# Fitting a minibinder to a phage tail protein

A lone tryptophan lies near the end of this phage tail protein sequence, which may represent one domain of a larger chain. Its broad ring belongs to a surface of leucines, prolines, acidic side chains and exposed backbone, the target for a 79-residue helical minibinder.

Target sequence: MTSYRTIDGDVLDAICKAELGSEAHVPAVLEANPHLADLGPVYPAGILITLPAVTATVATGAIRLWGRT

Starting binder: SSKLKEAFKKLSKGSIRTYLLQKVLKFMSKEEGREELEAAIEVHPEEAKEMAEMLKSFGSPKAKKAAEALEELIKELLS

Folding the sequences together gives this model.
Amino acid sequence: MTSYRTIDGDVLDAICKAELGSEAHVPAVLEANPHLADLGPVYPAGILITLPAVTATVATGAIRLWGRT
Amino acid sequence: SSKLKEAFKKLSKGSIRTYLLQKVLKFMSKEEGREELEAAIEVHPEEAKEMAEMLKSFGSPKAKKAAEALEELIKELLS
Repeated sequence: MTSYRTIDGDVLDAICKAELGSEAHVPAVLEANPHLADLGPVYPAGILITLPAVTATVATGAIRLWGRT
Repeated sequence: SSKLKEAFKKLSKGSIRTYLLQKVLKFMSKEEGREELEAAIEVHPEEAKEMAEMLKSFGSPKAKKAAEALEELIKELLS
């Protein structure tokens, strides 16, 4: 598991794609980071996000929702 | 709330859906943020309906409860 520090203008689905390889990891990241619940939709700089180790294939519904290609 | 609507104008469809999920989960766990979730539904009702269907497709009890909560709010707002 790793940490990510946001930059001004970050959005979570883009962070998940860049750092974890897929936007489908958004639900897992939100569950691991309860402090994100009070933010958004665009994050300020300096927010620390714990990126959980995701080794399992995510659900097909999450893939379709975020338009993964 | 008006800041939220302005922010949505600049967001991709994927980012709007991400915010909806974030607020659905906040609402279910903390019983807070109903107003933020309702504002997102009002601005993007079709995305909210798609989110509910997606949550059902996850197949987990948590996702099913989230879908039910979201559908109830959509019904209230559209009634």

At the start, binder helix 2 made most of the contacts, reaching target D13, L30, P41 and W66, while helix 4 met target L65. Nothing was measured experimentally; all structures and binding effects are computed predictions.

## E36H

The E36H change, in binder helix 3, ranked worse than the start and was dropped. The glutamate had no lasting contact with the target, and the new design could not be placed reliably, so the contacts offered no explanation.

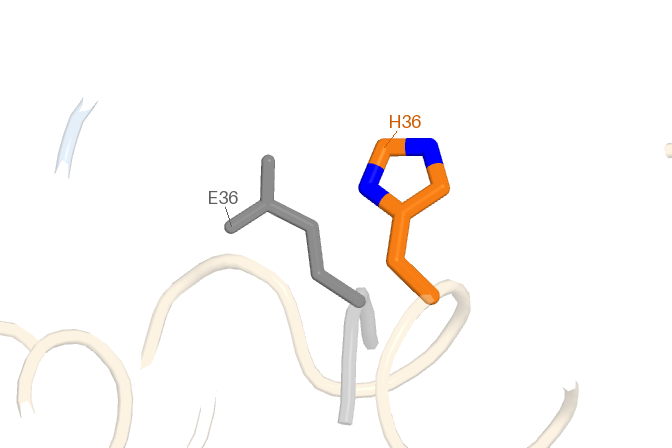
E36H, with the old side chain gray and the new one orange; target residues, blue in close-ups, are too distant to appear here. Throughout, dashed lines are the polar contacts of just the one model drawn; some don't hold up in repeat predictions, and the text doesn't count them.

## A63L

A63L, in helix 5, was predicted to bind better and became the best design so far. The alanine had no steady partner, and the leucine only grazed target E31. Binder Q22 gained contact with target Y43, and binder M51 with target W66, suggesting an indirect effect on how the helices settled.

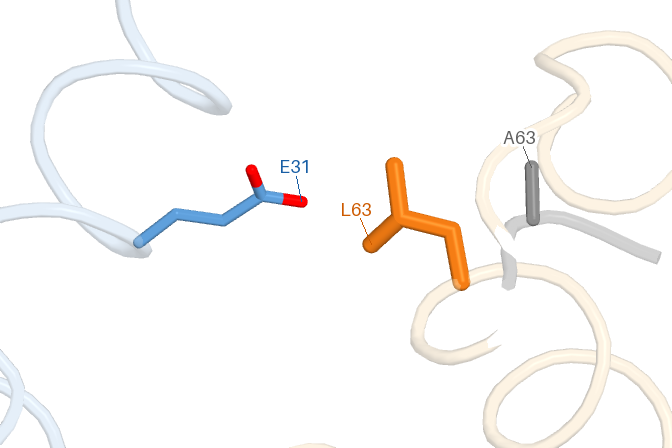
A63L beside target E31.

## S15T and E47D

S15T and E47D together ranked better and were kept. In helix 2, threonine preserved serine's backbone and side-chain hydrogen bonds to target D13 and, with its extra methyl group, also reached target V11 and P41. In helix 4, D47 brushed target L65, where glutamate had no steady contact. The threonine offered the clearer rationale, but it was not tested alone.

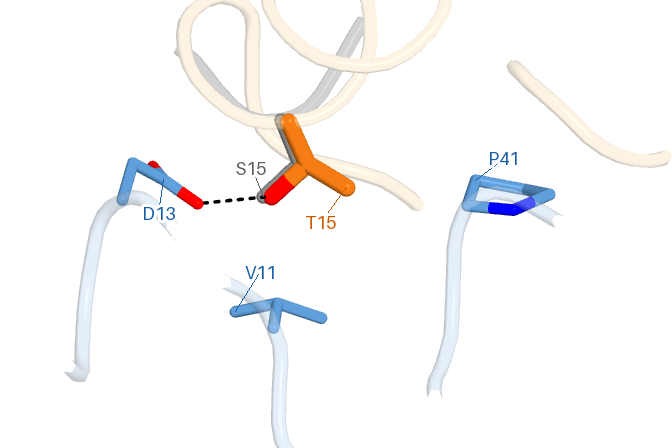
S15T with target V11, D13 and P41.

## R17V, F58Y and K62R

The combination of R17V, F58Y and K62R was computed to be favorable and was carried forward. In helix 2, valine stayed against target L65 and W66 but lacked arginine's hydrogen bond to the L65 backbone. Loop residue Y58 retained contact with target P27 but not A59, and R62 in helix 5 skimmed target E31. A new salt bridge between binder E50 and target R68 may have helped offset the losses.

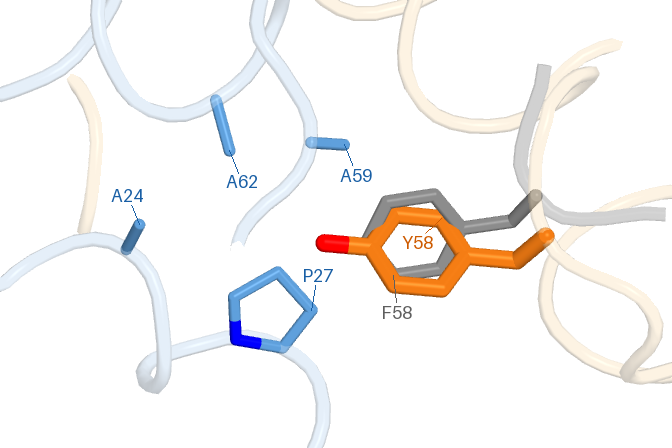
F58Y with target A24, P27, A59 and A62.

## T15N

T15N alone underperformed the best design so far in silico, so threonine stayed. Asparagine still lay against target V11 and P41, but the hydrogen bonds to target D13 disappeared. Polarity alone was apparently insufficient: the short reach of a serine or threonine hydroxyl seemed to suit this carboxylate.

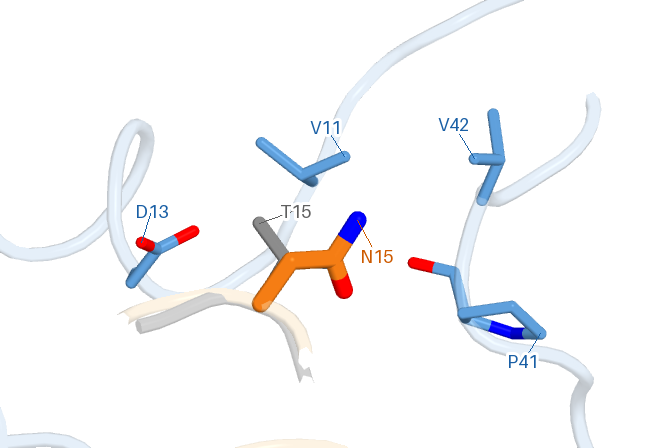
T15N with target V11, D13, P41 and V42.

## T15R, Y19M and Y58L

A design with T15R, Y19M and Y58L ranked far worse and was discarded. R15 formed a salt bridge with target D13, but gave up threonine's hydrogen bonds and its contact with target P41. M19, also in helix 2, lost target G40, and L58 scarcely reached target P27. The new charge pair apparently could not compensate for a looser fit.

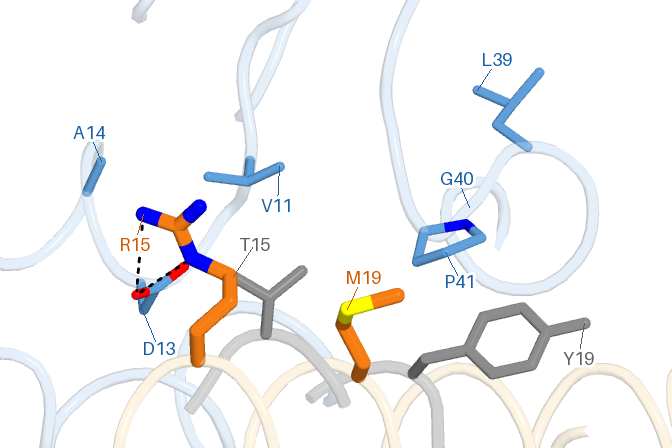
T15R and Y19M with target V11, D13, G40 and P41.

## L11F, L21V and K23D

L11F, L21V and K23D were expected to hurt binding greatly and were not kept. Loop residue F11 still met target P41, and V21 in helix 2 still met target P27 and L30. Further along that helix, D23 lost lysine's hydrogen bonds to the backbone of target A37 and L39. That loss plausibly contributed, since a short carboxylate cannot donate to carbonyl oxygens.

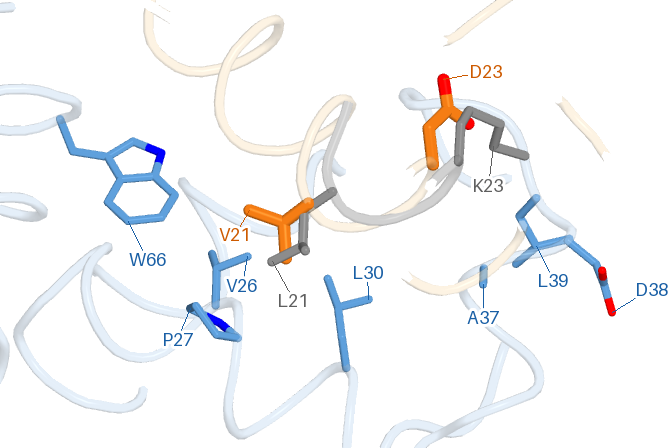
L21V and K23D with target P27, L30, A37 and L39.

## V17R and V24A

V17R with V24A outperformed the best design so far in silico and replaced it. The restored arginine kept valine's contacts with target L65 and W66 and hydrogen-bonded to the backbone of target L65 and R68, despite the latter's positive charge. Position 24, also in helix 2, had no steady target contact either way. Both removing and restoring arginine had accompanied gains, leaving its own contribution uncertain.

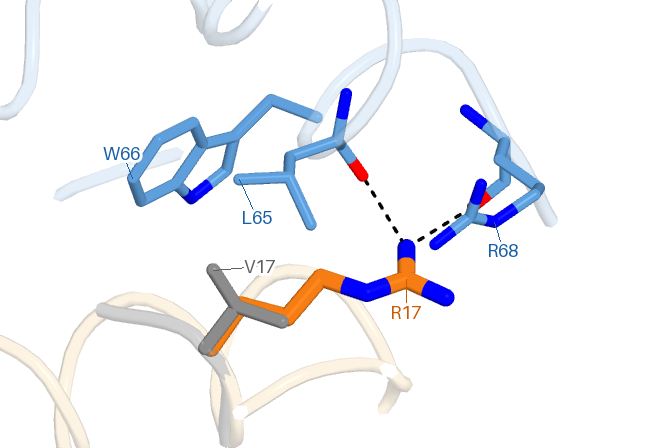
V17R with target L65, W66 and R68.

## T18Y and Q22F

The T18Y and Q22F design was predicted to bind far worse and was set aside. In the middle of helix 2, T18 had nestled against target L12 and V26 and hydrogen-bonded to target W66. Q22 had bonded to target Y43 and the backbone of target L36 and L39. No reliable pose emerged with the aromatic rings, so crowding and lost hydrogen bonds were only possible causes.

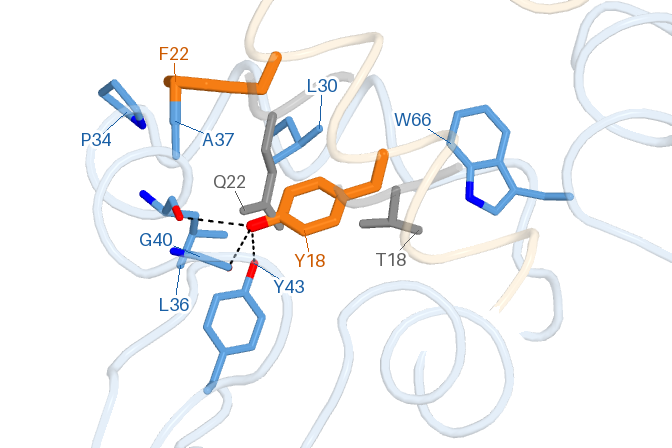
T18Y and Q22F with target L30, L36, Y43 and W66.

## R17A, R62E and L78F

Together, R17A, R62E and L78F were computed to be strongly unfavorable and were dropped. A17 touched target W66 but lost arginine's bonds to the target backbone. E62 brought a negative charge near target E31, probably adding repulsion. Position 78 in helix 5 remained outside the interface.

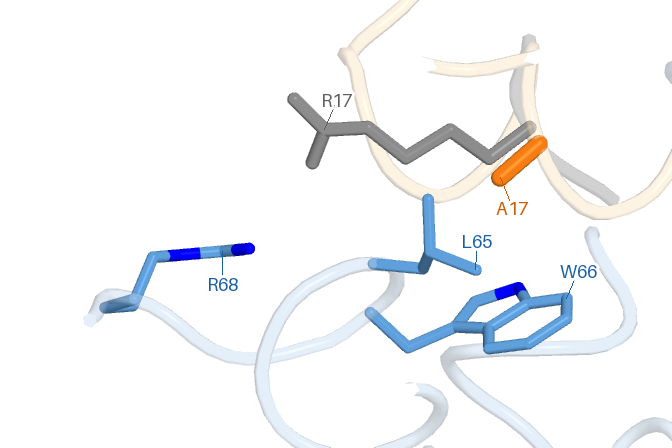
R17A with target L65, W66 and R68.

## K26F, K30R and E50F

Combining K26F, K30R and E50F gave a design that ranked far worse and went no further. In helix 2, F26 kept contact with target A37, while R30 retained the salt bridge to target D38 and added a bond to the target P34 backbone. In helix 4, F50 rested against target R64 and L65 but forfeited the salt bridge to target R68, one possible source of the decline.

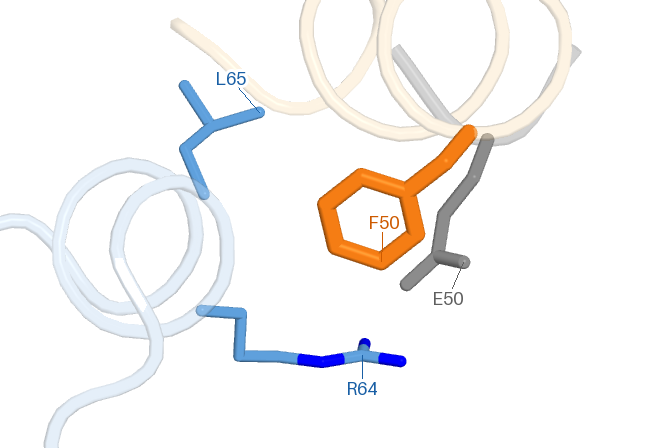
E50F with target R64 and L65, the old binder laid onto the new pose.

## T15K, Q22F and E50Q

T15K, Q22F and E50Q underperformed by a wide margin in silico and were rejected. F22 touched a broad patch, including target L12, L30 and Y43, but could form none of glutamine's hydrogen bonds. K15 was left with only a salt bridge to target D13, and Q50 lost the bridge to target R68. Wider nonpolar contact seemed a poor exchange for these polar interactions.

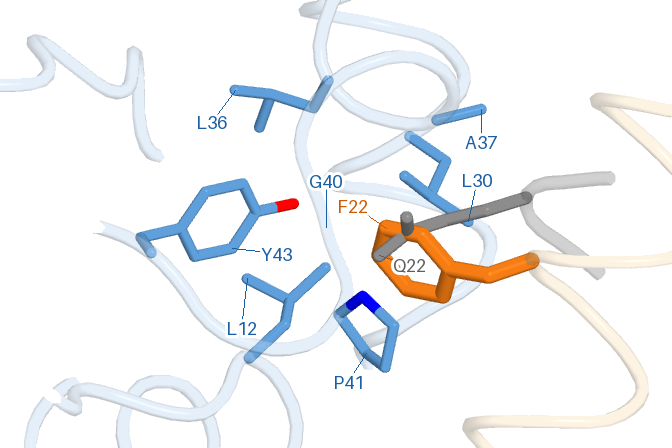
Q22F with target L12, L30, A37, P41 and Y43.

## L25T

The single change L25T, in helix 2, was predicted to make binding far worse, and leucine was retained. It had leaned on target L30, whereas threonine only grazed target A37. The shorter, more polar side chain probably left that hydrophobic patch poorly covered. Distant hydrogen bonds to target R68 and T69 also vanished.

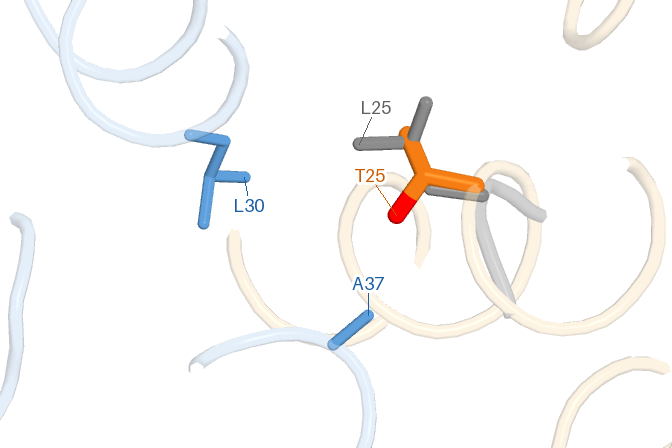
L25T with target L30 and A37.

## E31G, E32K and G59D

The binder loop changes E31G, E32K and G59D were expected to help, and gave the new best design so far. None of these positions touched the target steadily before or after, so contacts did not explain the gain. Altered loop shape, or less negative charge facing an acidic target, might have contributed.

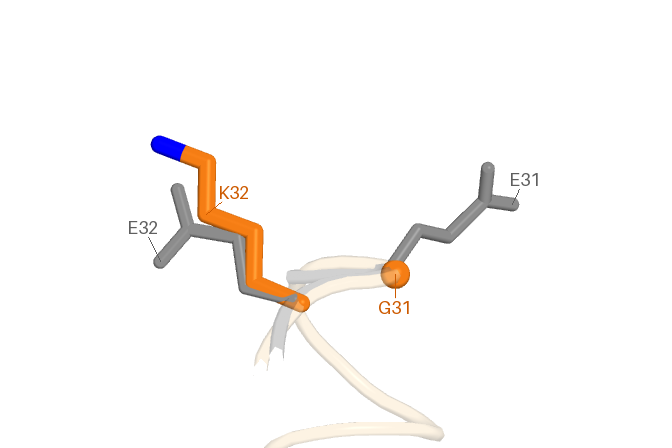
Binder changes E31G and E32K, with no target residue near enough to draw.

## L4F and Y19L

L4F with Y19L ranked far worse, and neither was kept. Position 4 in helix 1 had no steady target contact in either form. Y19 had covered target G40 and P41, whereas leucine reached only P41, and binder T15 and K23 lost contacts as well. A flat ring may suit this exposed glycine-proline loop better than a branched chain.

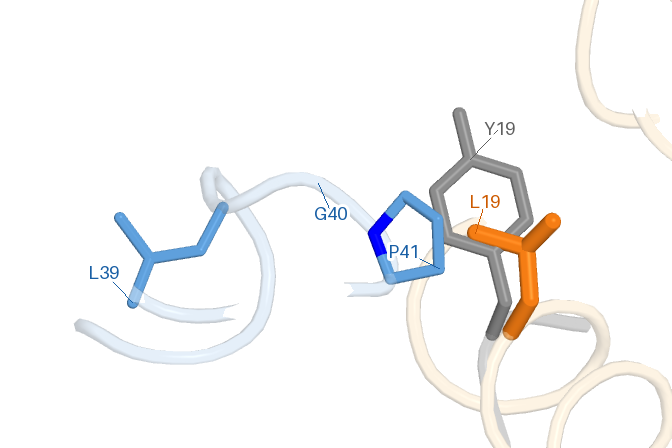
Y19L with target L39, G40 and P41.

## R17K and M54V

The R17K and M54V design was predicted to bind about equally well and was not adopted. Lysine, another long hydrogen-bond donor, preserved the bonds to the backbone of target L65 and R68. In helix 4, V54 kept target G61 and A62 but lost P27, L65 and W66, suggesting that some of methionine's reach was dispensable in this pairing.

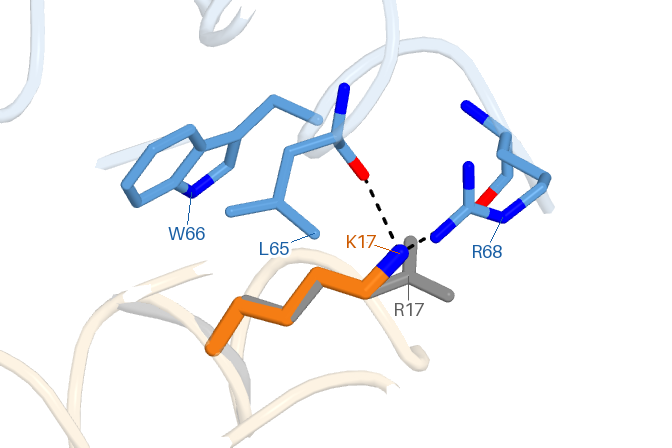
R17K with target L65, W66 and R68.

## T18I and Y58W

T18I and Y58W were computed to be markedly unfavorable and were discarded. Isoleucine touched target W66 without threonine's hydrogen bond. W58 spread across target P27, A28, V58, A59 and A62, but lost tyrosine's bond to the A59 backbone. Each change removed a hydroxyl, and the added bulk apparently did not make up for it.

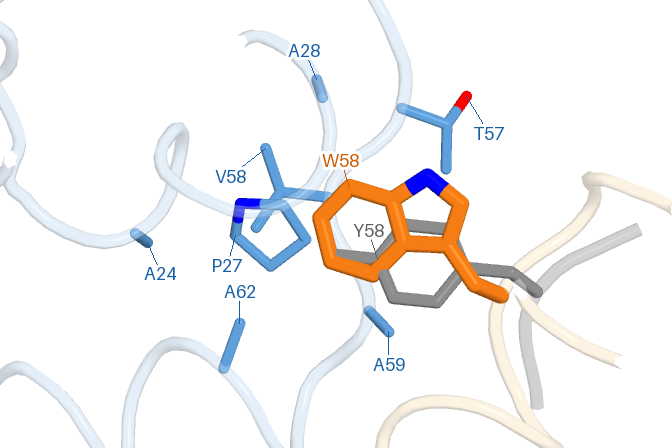
Y58W with target P27, A28, V58, A59 and A62.

## G14L and K23R

G14L with K23R ranked about the same, leaving the best design so far in place. Near the start of helix 2, L14 kept glycine's backbone bond to target W66 and added contact with target D13, E23 and W66. R23 reproduced lysine's bonds to target A37 and L39. Binder T15 lost some contacts, perhaps cancelling any benefit.

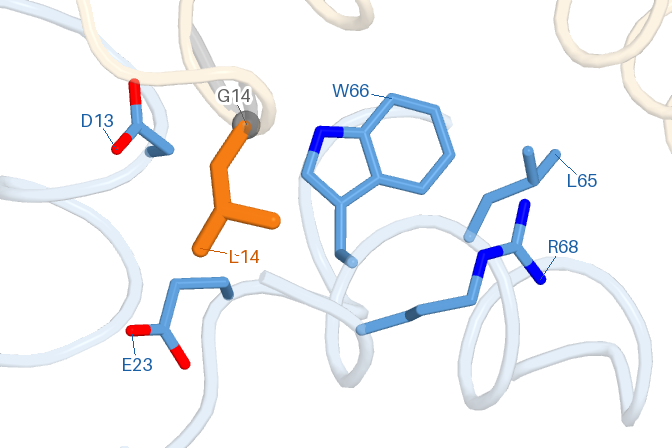
G14L with target D13, E23 and W66.

## G14E, R17A and Q22F

A design carrying G14E, R17A and Q22F was predicted to bind far worse and was rejected. The original residues had all hydrogen-bonded to the target, and the side chains of A17 and F22 could not do so. With no dependable pose, the cause could not be traced further.

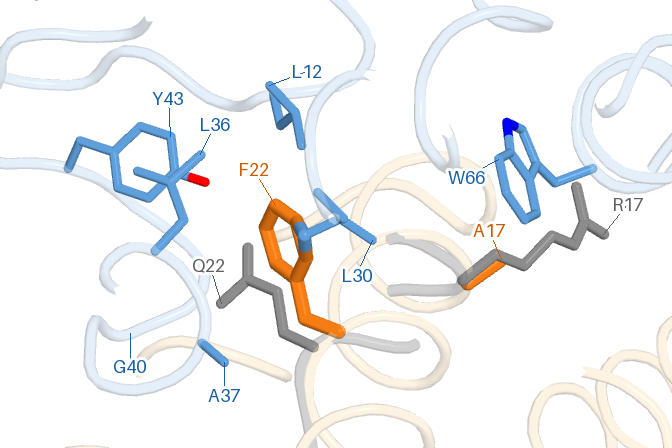
Q22F and R17A with target L30, L36, Y43 and W66.

## The best design overall

The design that added E31G, E32K and G59D was the overall best, ranking far better than the start with a confidently predicted interface. It also carried S15T, V24A, E47D, F58Y, K62R and A63L, with the original arginine restored at position 17.

Final binder: SSKLKEAFKKLSKGTIRTYLLQKALKFMSKGKGREELEAAIEVHPEDAKEMAEMLKSYDSPRLKKAAEALEELIKELLS

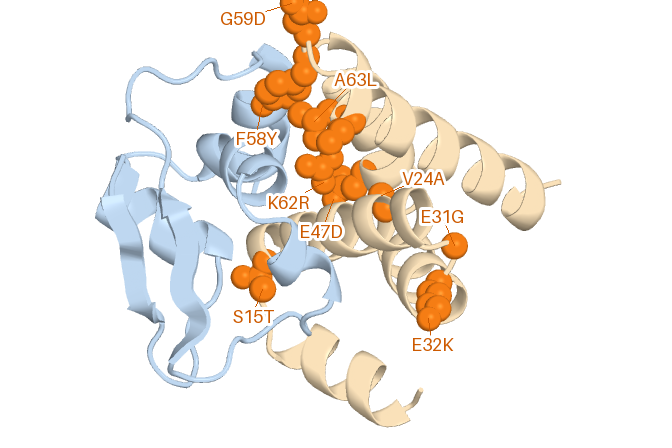
The final complex, with the target pale blue, the binder pale orange and side chains that differ from the start as orange spheres.

## What this target wants from a binder

The predictions favored an interface carried by helix 2, with well-placed hydrogen bonds among hydrophobic contacts. Single changes gave the clearest evidence, supporting a small hydroxyl side chain at binder position 15 for target D13 and a leucine at 25 for target L30.

Evidence from combined changes was less direct. It favored threonine at 18 for target W66, tyrosine at 19 over target G40 and P41, and glutamine at 22 for target Y43 and the nearby backbone. At 17 and 23, either lysine or arginine could reach the target backbone. Around this helix, the best model placed binder D47 and E50 by target R68, binder M51 and M54 against target L65 and W66, and binder Y58 on target P27 and A59.

The predictions argued against replacing hydrogen-bonding residues with larger hydrophobic ones, trading the hydroxyl at 15 for a long cation, or putting acids at 23 or 62. Here, touching more of the target did not reliably improve predicted binding when hydrogen bonds were lost in the exchange.